# Substitutions in a nanobody designed against a putative C1-family regulator

The target is a putative regulator, possibly of the C1 family, from Enterobacteriaceae.

Target sequence, which may be one domain of the protein: MNLGEYLHHSRITQKDFAEIVGVTQGMVSHVITGRAKLTGGKVLRWCEATGWVVTPHEIDSSTYPNPTDGIPVDYQANTQPTLGVDS

Starting nanobody, numbered sequentially rather than by an antibody scheme: DVQLVESGGGSVQAGGSLRLSCAASGRDSIINANAWFRQAPGKEREFVVAILLRSGDTSYADSVKGRFTISVDNAKDTVYLQMNSLKPEDTAVYYCAAIARDRRTGEVDFYWGLGTQVTVSS

In silico complex, binder last:
């Protein structure tokens, strides 16, 4: 799910999302429209704020070429149970 | 579904402190982020602070930086807002919010508490 789709399906405004991840609303709008490129650690912060329904691959496929790249293993359990429990 | 219950609101004189609590319940959800918003009468809702629970990263509104601190007790599923050096401008209903993922469906939604009143008198 891309970020624009996520925000449409949730009750989160672009302004609220921007404030939660520590950026301007304009930055969120520009990333959605493709006018700005989100890079580095910021990609992971935004994905975390969405509960990883927006993936690093969907934001920056050059850095995260596989669909599950950058997603914590326990969040990938949405599609399959985790095989081991570390704790 | 997640239910959020705020507590700790009340009246205090300017310069005083209050600690708000937000207890989360919801057996089938993982909370990814918690936030506090506030709304004074006749004003739009405004952001106060957020924390991303996996990374621990925080974001504060400029108006509260250095005075407010968010913290988390994962064992109790509770988020705290320590409010120091309170000003009359901080008077508002404070709402706890969460972004949570349903463990069964994987769907993510935004949840709001009912709010707690904070009144700061000069």
């Amino acid at each position: 799910m891309n970020l624009g789709e996520y925000l449409h399906h949730s009750r989160i405004t672009q302004k609220d999302f921007a404030e939660i991840v520590g950026v301007t609303q304009g930055m969120v709008s520009h990333v959605i429209t493709g006018r700005a490129k989100l890079t580095g650690g910021k990609v992971l912060r935004w994905c975390e704020a969405t509960g990883w329904v927006v993936t690093p691959h969907e934001i920056d496929s050059s850095t995260y070429p596989n669909p599950t790249d950058g997603i914590p293993v326990d969040y990938q359990a949405n599609t399959q149970p985790t095989l081991g429990v570390d704790s | 579904d997640v239910q959020l219950v705020e507590s700790g609101g009340g009246s205090v004189q300017a310069g005083g402190s209050l600690r708000l609590s937000c207890a989360a319940s919801g057996r089938d959800s993982i909370i990814n982020a918690n936030a506090w918003f506030r709304q004074a009468p006749g004003k739009e809702r405004e952001f106060v602070v957020a924390i991303l629970l996996r990374s621990g990263d925080t974001s504060y509104a400029d108006s509260v930086k250095g005075r407010f601190t968010i913290s988390v007790d994962n064992a109790k599923d509770t988020v705290y807002l320590q409010m120091n050096s309170l000003k009359p401008e901080d008077t508002a209903v404070y709402y706890c919010a969460a972004i949570a993922r349903d463990r069964r469906t994987g769907e993510v939604d935004f949840y709001w508490g009912l709010g707690t009143q904070v009144t700061v008198s000069s």

All structures, gains and losses described here are computed estimates, not measurements.

Round 1. A50V/D57L gives a large predicted loss against the starting design, which remains the parent. In the parent, binder Ala50 rests against target Ile20 and binder Asp57 forms a salt bridge with target Arg45. The variant cannot be placed reliably on the target. Crowding at position 50 or removal of the charge pair could each be responsible.

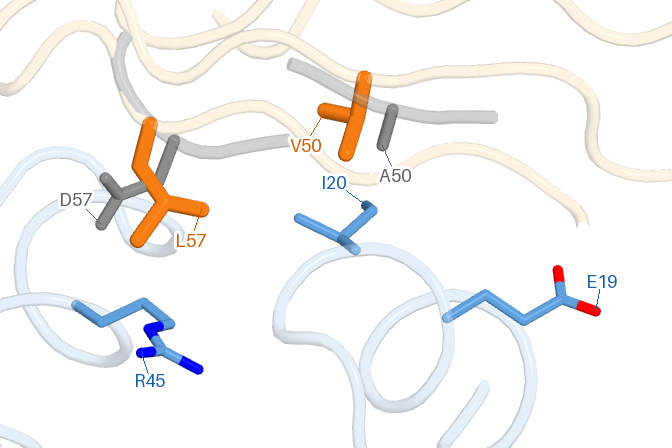
A50V/D57L near target Glu19, Ile20 and Arg45, with old side chains in gray, new ones in orange and target residues in blue. Only one of the repeated predictions is pictured each time, with dashes for its possible hydrogen bonds; some don't hold up in repeat predictions, and the text doesn't count them.

Round 2. L52N/R54N is predicted to weaken binding greatly and is discarded. In the parent's CDR2, Leu52 lies against target Arg45, Glu48 and Ala49. Binder Arg54 contacts target Glu48 and Pro72, makes a backbone hydrogen bond to that glutamate and pairs with target Asp74. The variant has no dependable pose, but asparagine probably replaces neither leucine's nonpolar surface nor arginine's reach and charge.

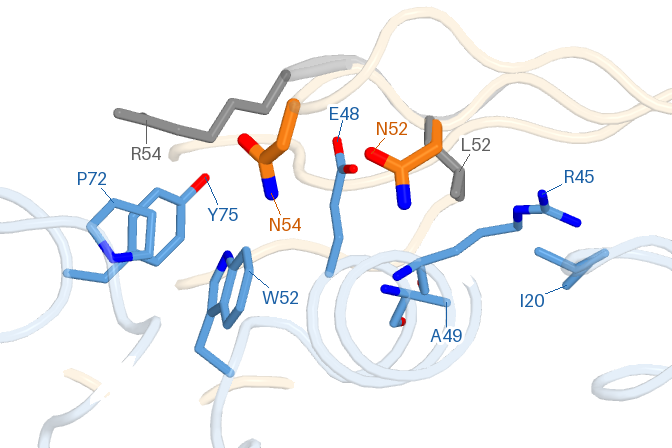
L52N/R54N overlaid on the parent's pose, near target Arg45, Glu48, Ala49 and Pro72.

Round 3. The predicted effect of N32A/S59T/F110I is positive, and the variant becomes the parent. In CDR1, Ala32 gives up the asparagine's hydrogen bond to target Tyr75. In CDR2, Thr59 keeps serine's hydrogen bond to the target Ile20 backbone, trades the one to target Gly22 for packing, and adds one to target Arg45. In CDR3, Ile110 leaves target Ile20, stays on Ile12, and gains packing and a backbone hydrogen bond with Arg11. The neighboring binder residues Thr58 and Asp109 also form new hydrogen bonds, to target Arg45 and Arg11 respectively. A closer fit along both segments may explain the gain, although no substitution is isolated.

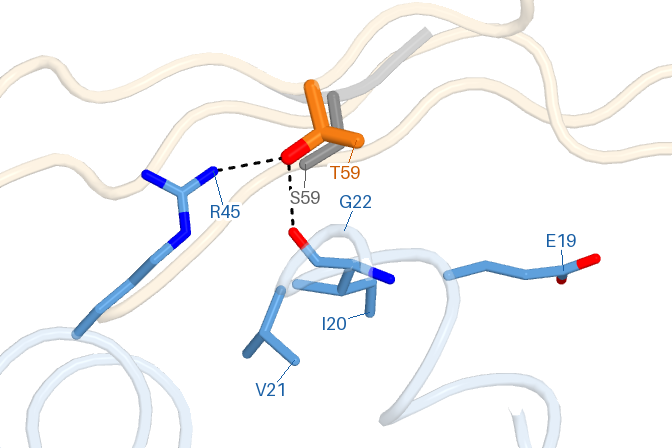
S59T beside target Ile20, Gly22 and Arg45.

Round 4. A32L/L52F/I99F is far inferior by the score and is not kept. In the parent, Ala32 grazes target Glu48 and Gly51, Leu52 lies along the target helix bearing Glu48, and Ile99 of CDR3 meets target Ile12 and Ile20. All three side chains grow, so overpacking is plausible, but there is no reliable model of the variant to confirm it.

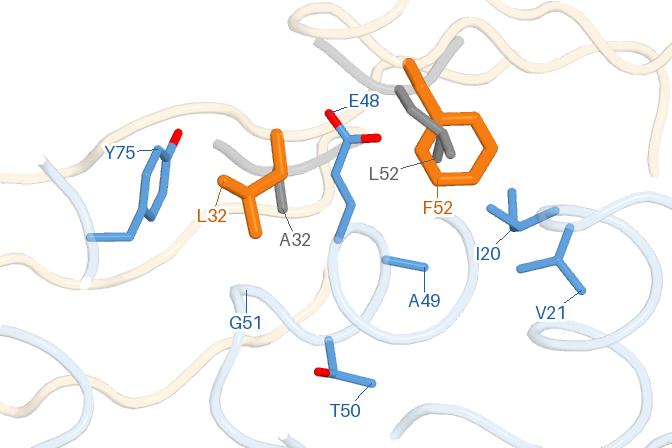
A32L/L52F near target Ile20, Glu48, Ala49 and Gly51.

Round 5. A32T/R101M/V108F is predicted to stabilize the complex and is carried forward. Binder Thr32 turns a marginal contact into packing against target Gly51 and a hydrogen bond to the target Ala49 backbone. In CDR3, Met101 leans on target Tyr75, whereas arginine bonded to the target Gly51 backbone and touched Val53. Binder Phe108 keeps valine's contacts with target Tyr6 and Val53 and extends to Ile12 and Thr50, while binder Ala35 now reaches target Ile20. Fuller coverage of this largely nonpolar surface is a likely contributor, though the three substitutions share the credit.

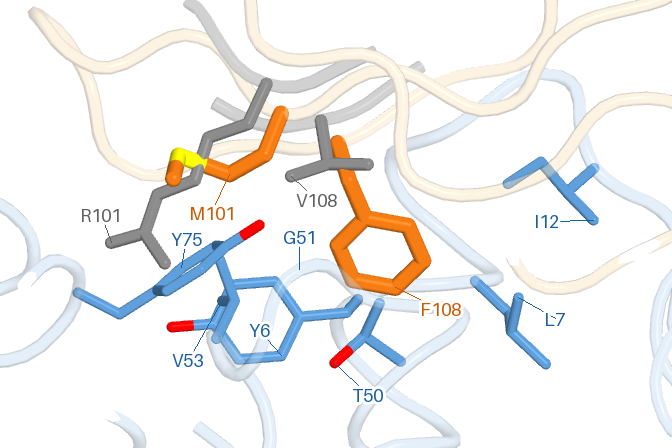
R101M/V108F among target Tyr6, Ile12, Thr50, Val53 and Tyr75.

Round 6. L52V/G106F brings a predicted loss, so the parent stands. Binder Val52 retains target Glu48 but no longer reaches Arg45 or Ala49. In CDR3, Gly106 only brushes target Val53, whereas Phe106 contacts target Asn78 and Thr79. These new contacts near the end of the target chain may not compensate for the shorter side chain at position 52.

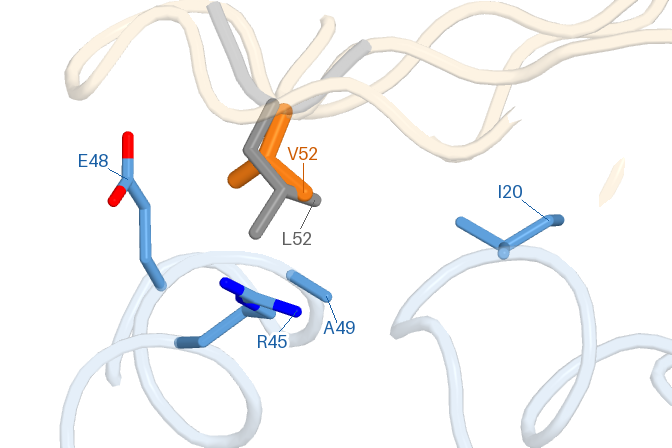
L52V facing target Arg45, Glu48 and Ala49.

Round 7. I99T/G106D is predicted to destabilize the complex markedly and is dropped. Binder Ile99 spans target Ile12 and Ile20, but Thr99 touches only the former. Binder Asp106 loses even glycine's slight contact with target Val53. Binder Ala35 and Phe47 also come away from target Ile20, and binder Asp109 from target Ser10. A smaller, polar residue at position 99 probably loosens the hydrophobic cluster.

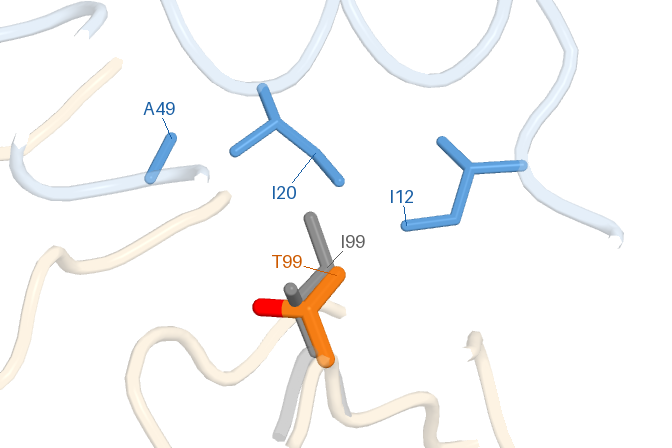
I99T with target Ile12, Ile20 and Ala49.

Round 8. T59S/F108D/D109S is inferior by the score, leaving the parent unchanged. Binder Ser59 bonds to the target Ile20 backbone but lacks threonine's contacts with target Gly22 and Arg45. Binder Asp108 hydrogen-bonds to target Tyr6 yet abandons Ile12, Thr50 and Val53. Binder Ser109 only skims target Ser10, forfeiting the aspartate's salt bridge and hydrogen bond with target Arg11. Each substitution sheds interactions, so any of them may contribute.

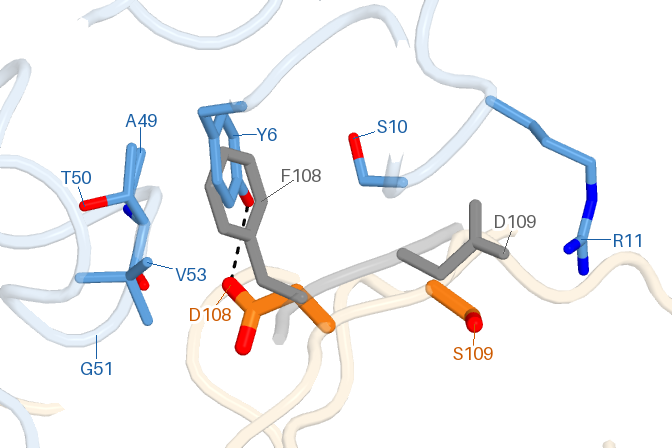
F108D/D109S near target Tyr6, Ser10, Arg11 and Val53.

Round 9. For L52Y/D109S the predicted effect is strongly negative, and neither substitution is retained. No trustworthy pose emerges. Tyrosine may be too bulky for the place that binder Leu52 occupies against target Arg45, Glu48 and Ala49, and serine cannot reproduce the charge pair between binder Asp109 and target Arg11.

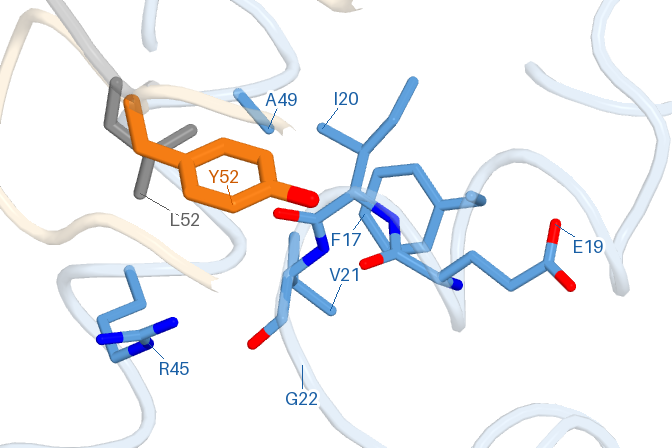
L52Y overlaid on the parent's pose, near target Ile20, Val21, Arg45 and Ala49.

Round 10. A50V/F108M produces a large predicted loss and is set aside. The variant's placement is uncertain, so only the parent's contacts offer clues. Valine may not fit where binder Ala50 meets target Ile20, which would agree with round 1. Flexible methionine may also cover target Tyr6, Ile12, Thr50 and Val53 less well than the ring of binder Phe108.

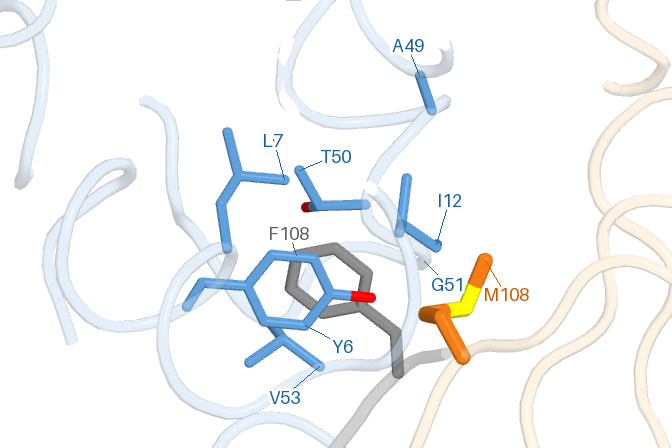
F108M among target Tyr6, Ile12, Thr50 and Val53.

Round 11. I30W/E107S is predicted to strengthen binding and gives the new parent. In CDR1, Ile30 hardly reaches target Tyr75, whereas Trp30 hydrogen-bonds to it and spreads across target Asp74, Tyr75 and Gln80. In CDR3, Ser107 lightly touches target Tyr6 and Val53, where glutamate had no stable partner. The nanobody also shifts: its Arg54 meets target Trp52, its Phe108 makes a backbone hydrogen bond to target Tyr6, and its Thr32 moves its hydrogen bond from the target Ala49 backbone to that of Glu48. Binder Ala35 and Ile99 release target Ile20. The broad indole ring is a plausible source of the gain, but its effect cannot be separated from that of E107S.

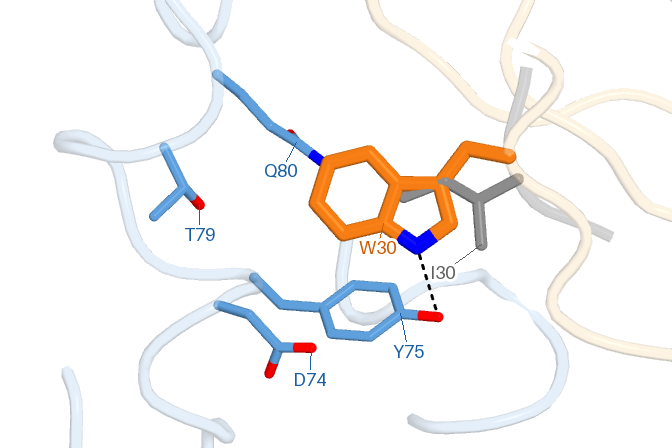
I30W beside target Asp74, Tyr75, Thr79 and Gln80.

Round 12. L53I/S55D/S107D is predicted to weaken binding substantially and is rejected. In CDR2, Ile53 gains a backbone hydrogen bond to target Glu48, which leucine only grazed. Binder Asp55 keeps its own backbone bond to that glutamate and touches target Arg45, but replaces serine's side-chain hydrogen bond with a nearby negative charge. Binder Asp107 has no lasting contact, and binder Leu52 slips off target Glu48. Repulsion between the two carboxylates is a likely cause of the loss.

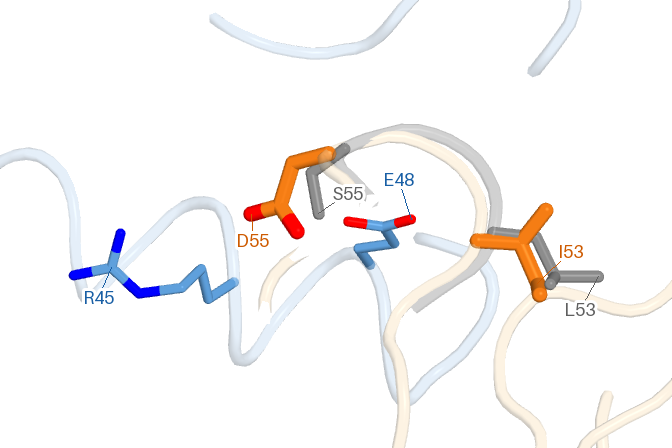
L53I/S55D next to target Arg45 and Glu48.

Round 13. L52P/G106S/I110L is much inferior by the score, and the parent is retained. Of leucine's partners, binder Pro52 keeps only target Glu48, and proline may also distort CDR2. Binder position 106 stays out of steady contact. Binder Leu110 holds target Ile12 but loses the packing and backbone hydrogen bond with target Arg11, and binder Asp109 loses its bond to that residue's backbone. Disruption at either site could account for the result.

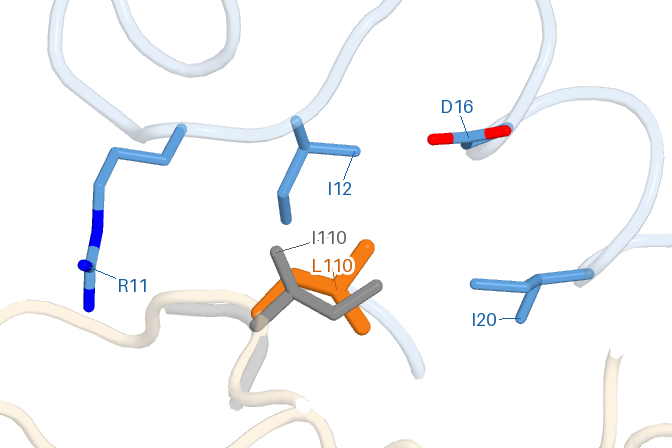
I110L with target Arg11, Ile12, Asp16 and Ile20.

Round 14. L53T/T105D/I110M has a negative predicted effect and is not adopted. Binder position 53 remains marginal to target Glu48, and position 105 still makes no steady contact. Binder Met110 keeps target Ile12 and reaches Asp16 and Ile20, but lets go of Arg11. Elsewhere the binder gains some packing, while its Trp30 and Phe108 lose hydrogen bonds to target Tyr75 and Tyr6 respectively. Like phenylalanine and leucine, methionine lacks isoleucine's branch next to the backbone, which may help align this segment with target Arg11.

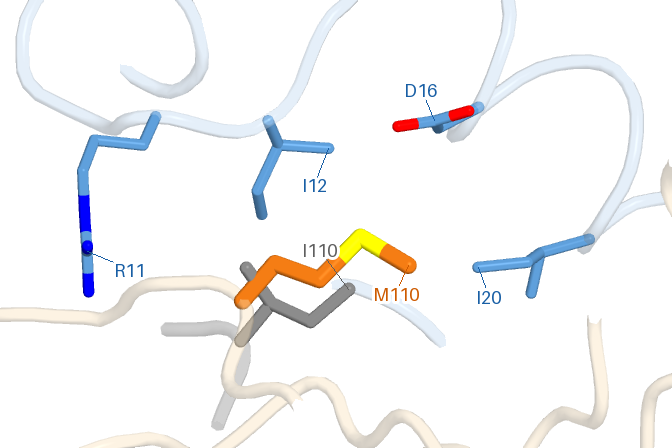
I110M with target Arg11, Ile12, Asp16 and Ile20.

Round 15. L52E/S107N/F108Y is predicted to destabilize the complex severely, so the parent stays. In the parent, Ser107 is peripheral, and Phe108 now lies against target Thr50, Gly51 and Tyr75. The variant cannot be modelled with confidence. Glutamate in place of binder Leu52 could repel target Glu48, and the added hydroxyl at position 108 may be hard to accommodate.

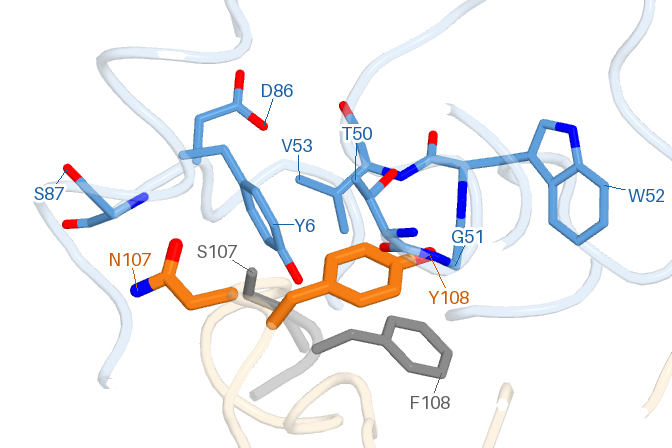
S107N/F108Y overlaid on the parent's pose, near target Tyr6, Thr50, Gly51 and Val53.

Round 16. T58N/T59G/I110S results in a large predicted loss and is not carried forward. Binder Asn58 and Gly59 disengage, removing the threonines' hydrogen bonds to target Arg45 and the Ile20 backbone. Binder Ser110 still touches target Ile12 but no longer Arg11. The pose shifts, and binder Phe108 loses its backbone bond to target Tyr6. Loosening two separate anchors at once probably explains the size of the loss.

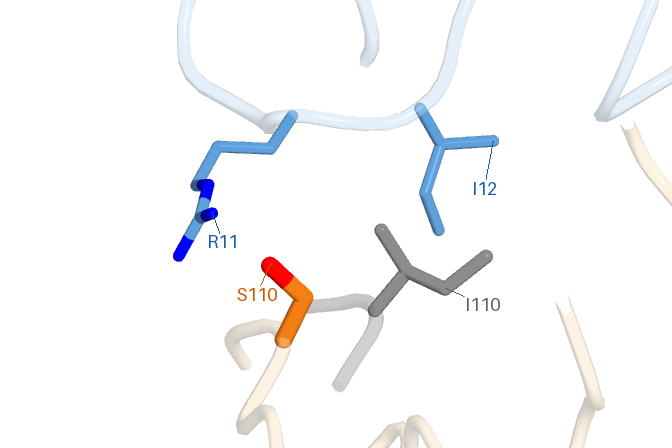
I110S beside target Arg11 and Ile12.

The best design is that of round 11, which carries I30W/N32T/S59T/R101M/E107S/V108F/F110I. It is far superior to the start by the score, and its interface is predicted with confidence.

Final sequence: DVQLVESGGGSVQAGGSLRLSCAASGRDSWITANAWFRQAPGKEREFVVAILLRSGDTTYADSVKGRFTISVDNAKDTVYLQMNSLKPEDTAVYYCAAIAMDRRTGSFDIYWGLGTQVTVSS

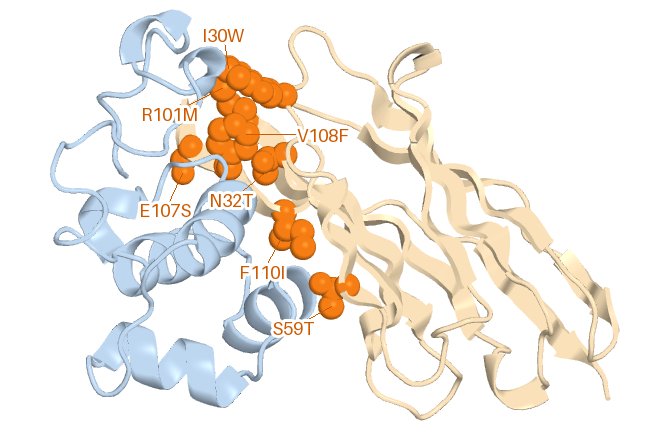
The final complex, with the target in pale blue, the binder in pale orange and side chains that differ from the start as orange spheres.

Because substitutions are always tested in groups, preferences at single positions are inferences. In CDR2, the predictions favor a small Ala50 against target Ile20 and a medium-sized, nonpolar Leu52 along target Arg45, Glu48 and Ala49. Around these they favor complementary polar residues: binder Arg54 for target Asp74, binder Ser55 for target Glu48, and binder Asp57, Thr58 and Thr59 for target Arg45. In CDR1, they favor a broad Trp30 at target Tyr75 and a compact, hydrogen-bonding Thr32.

In CDR3, the preferred set is an aliphatic Ile99 on target Ile12, an aromatic Phe108 over target Thr50 and Gly51, and an acidic Asp109 with a branched Ile110 along target Arg11. The binder framework, which is never varied, adds Phe37 and its own Arg45 against target Asp16, and Phe47 against target Glu19 and Ile20.

The predictions disfavor designs that enlarge binder Ala50, replace Leu52 or Ile99, exchange Phe108 for a flexible or more polar residue, bring an acid close to target Glu48, or give up the polar contacts with target Arg11 and Arg45.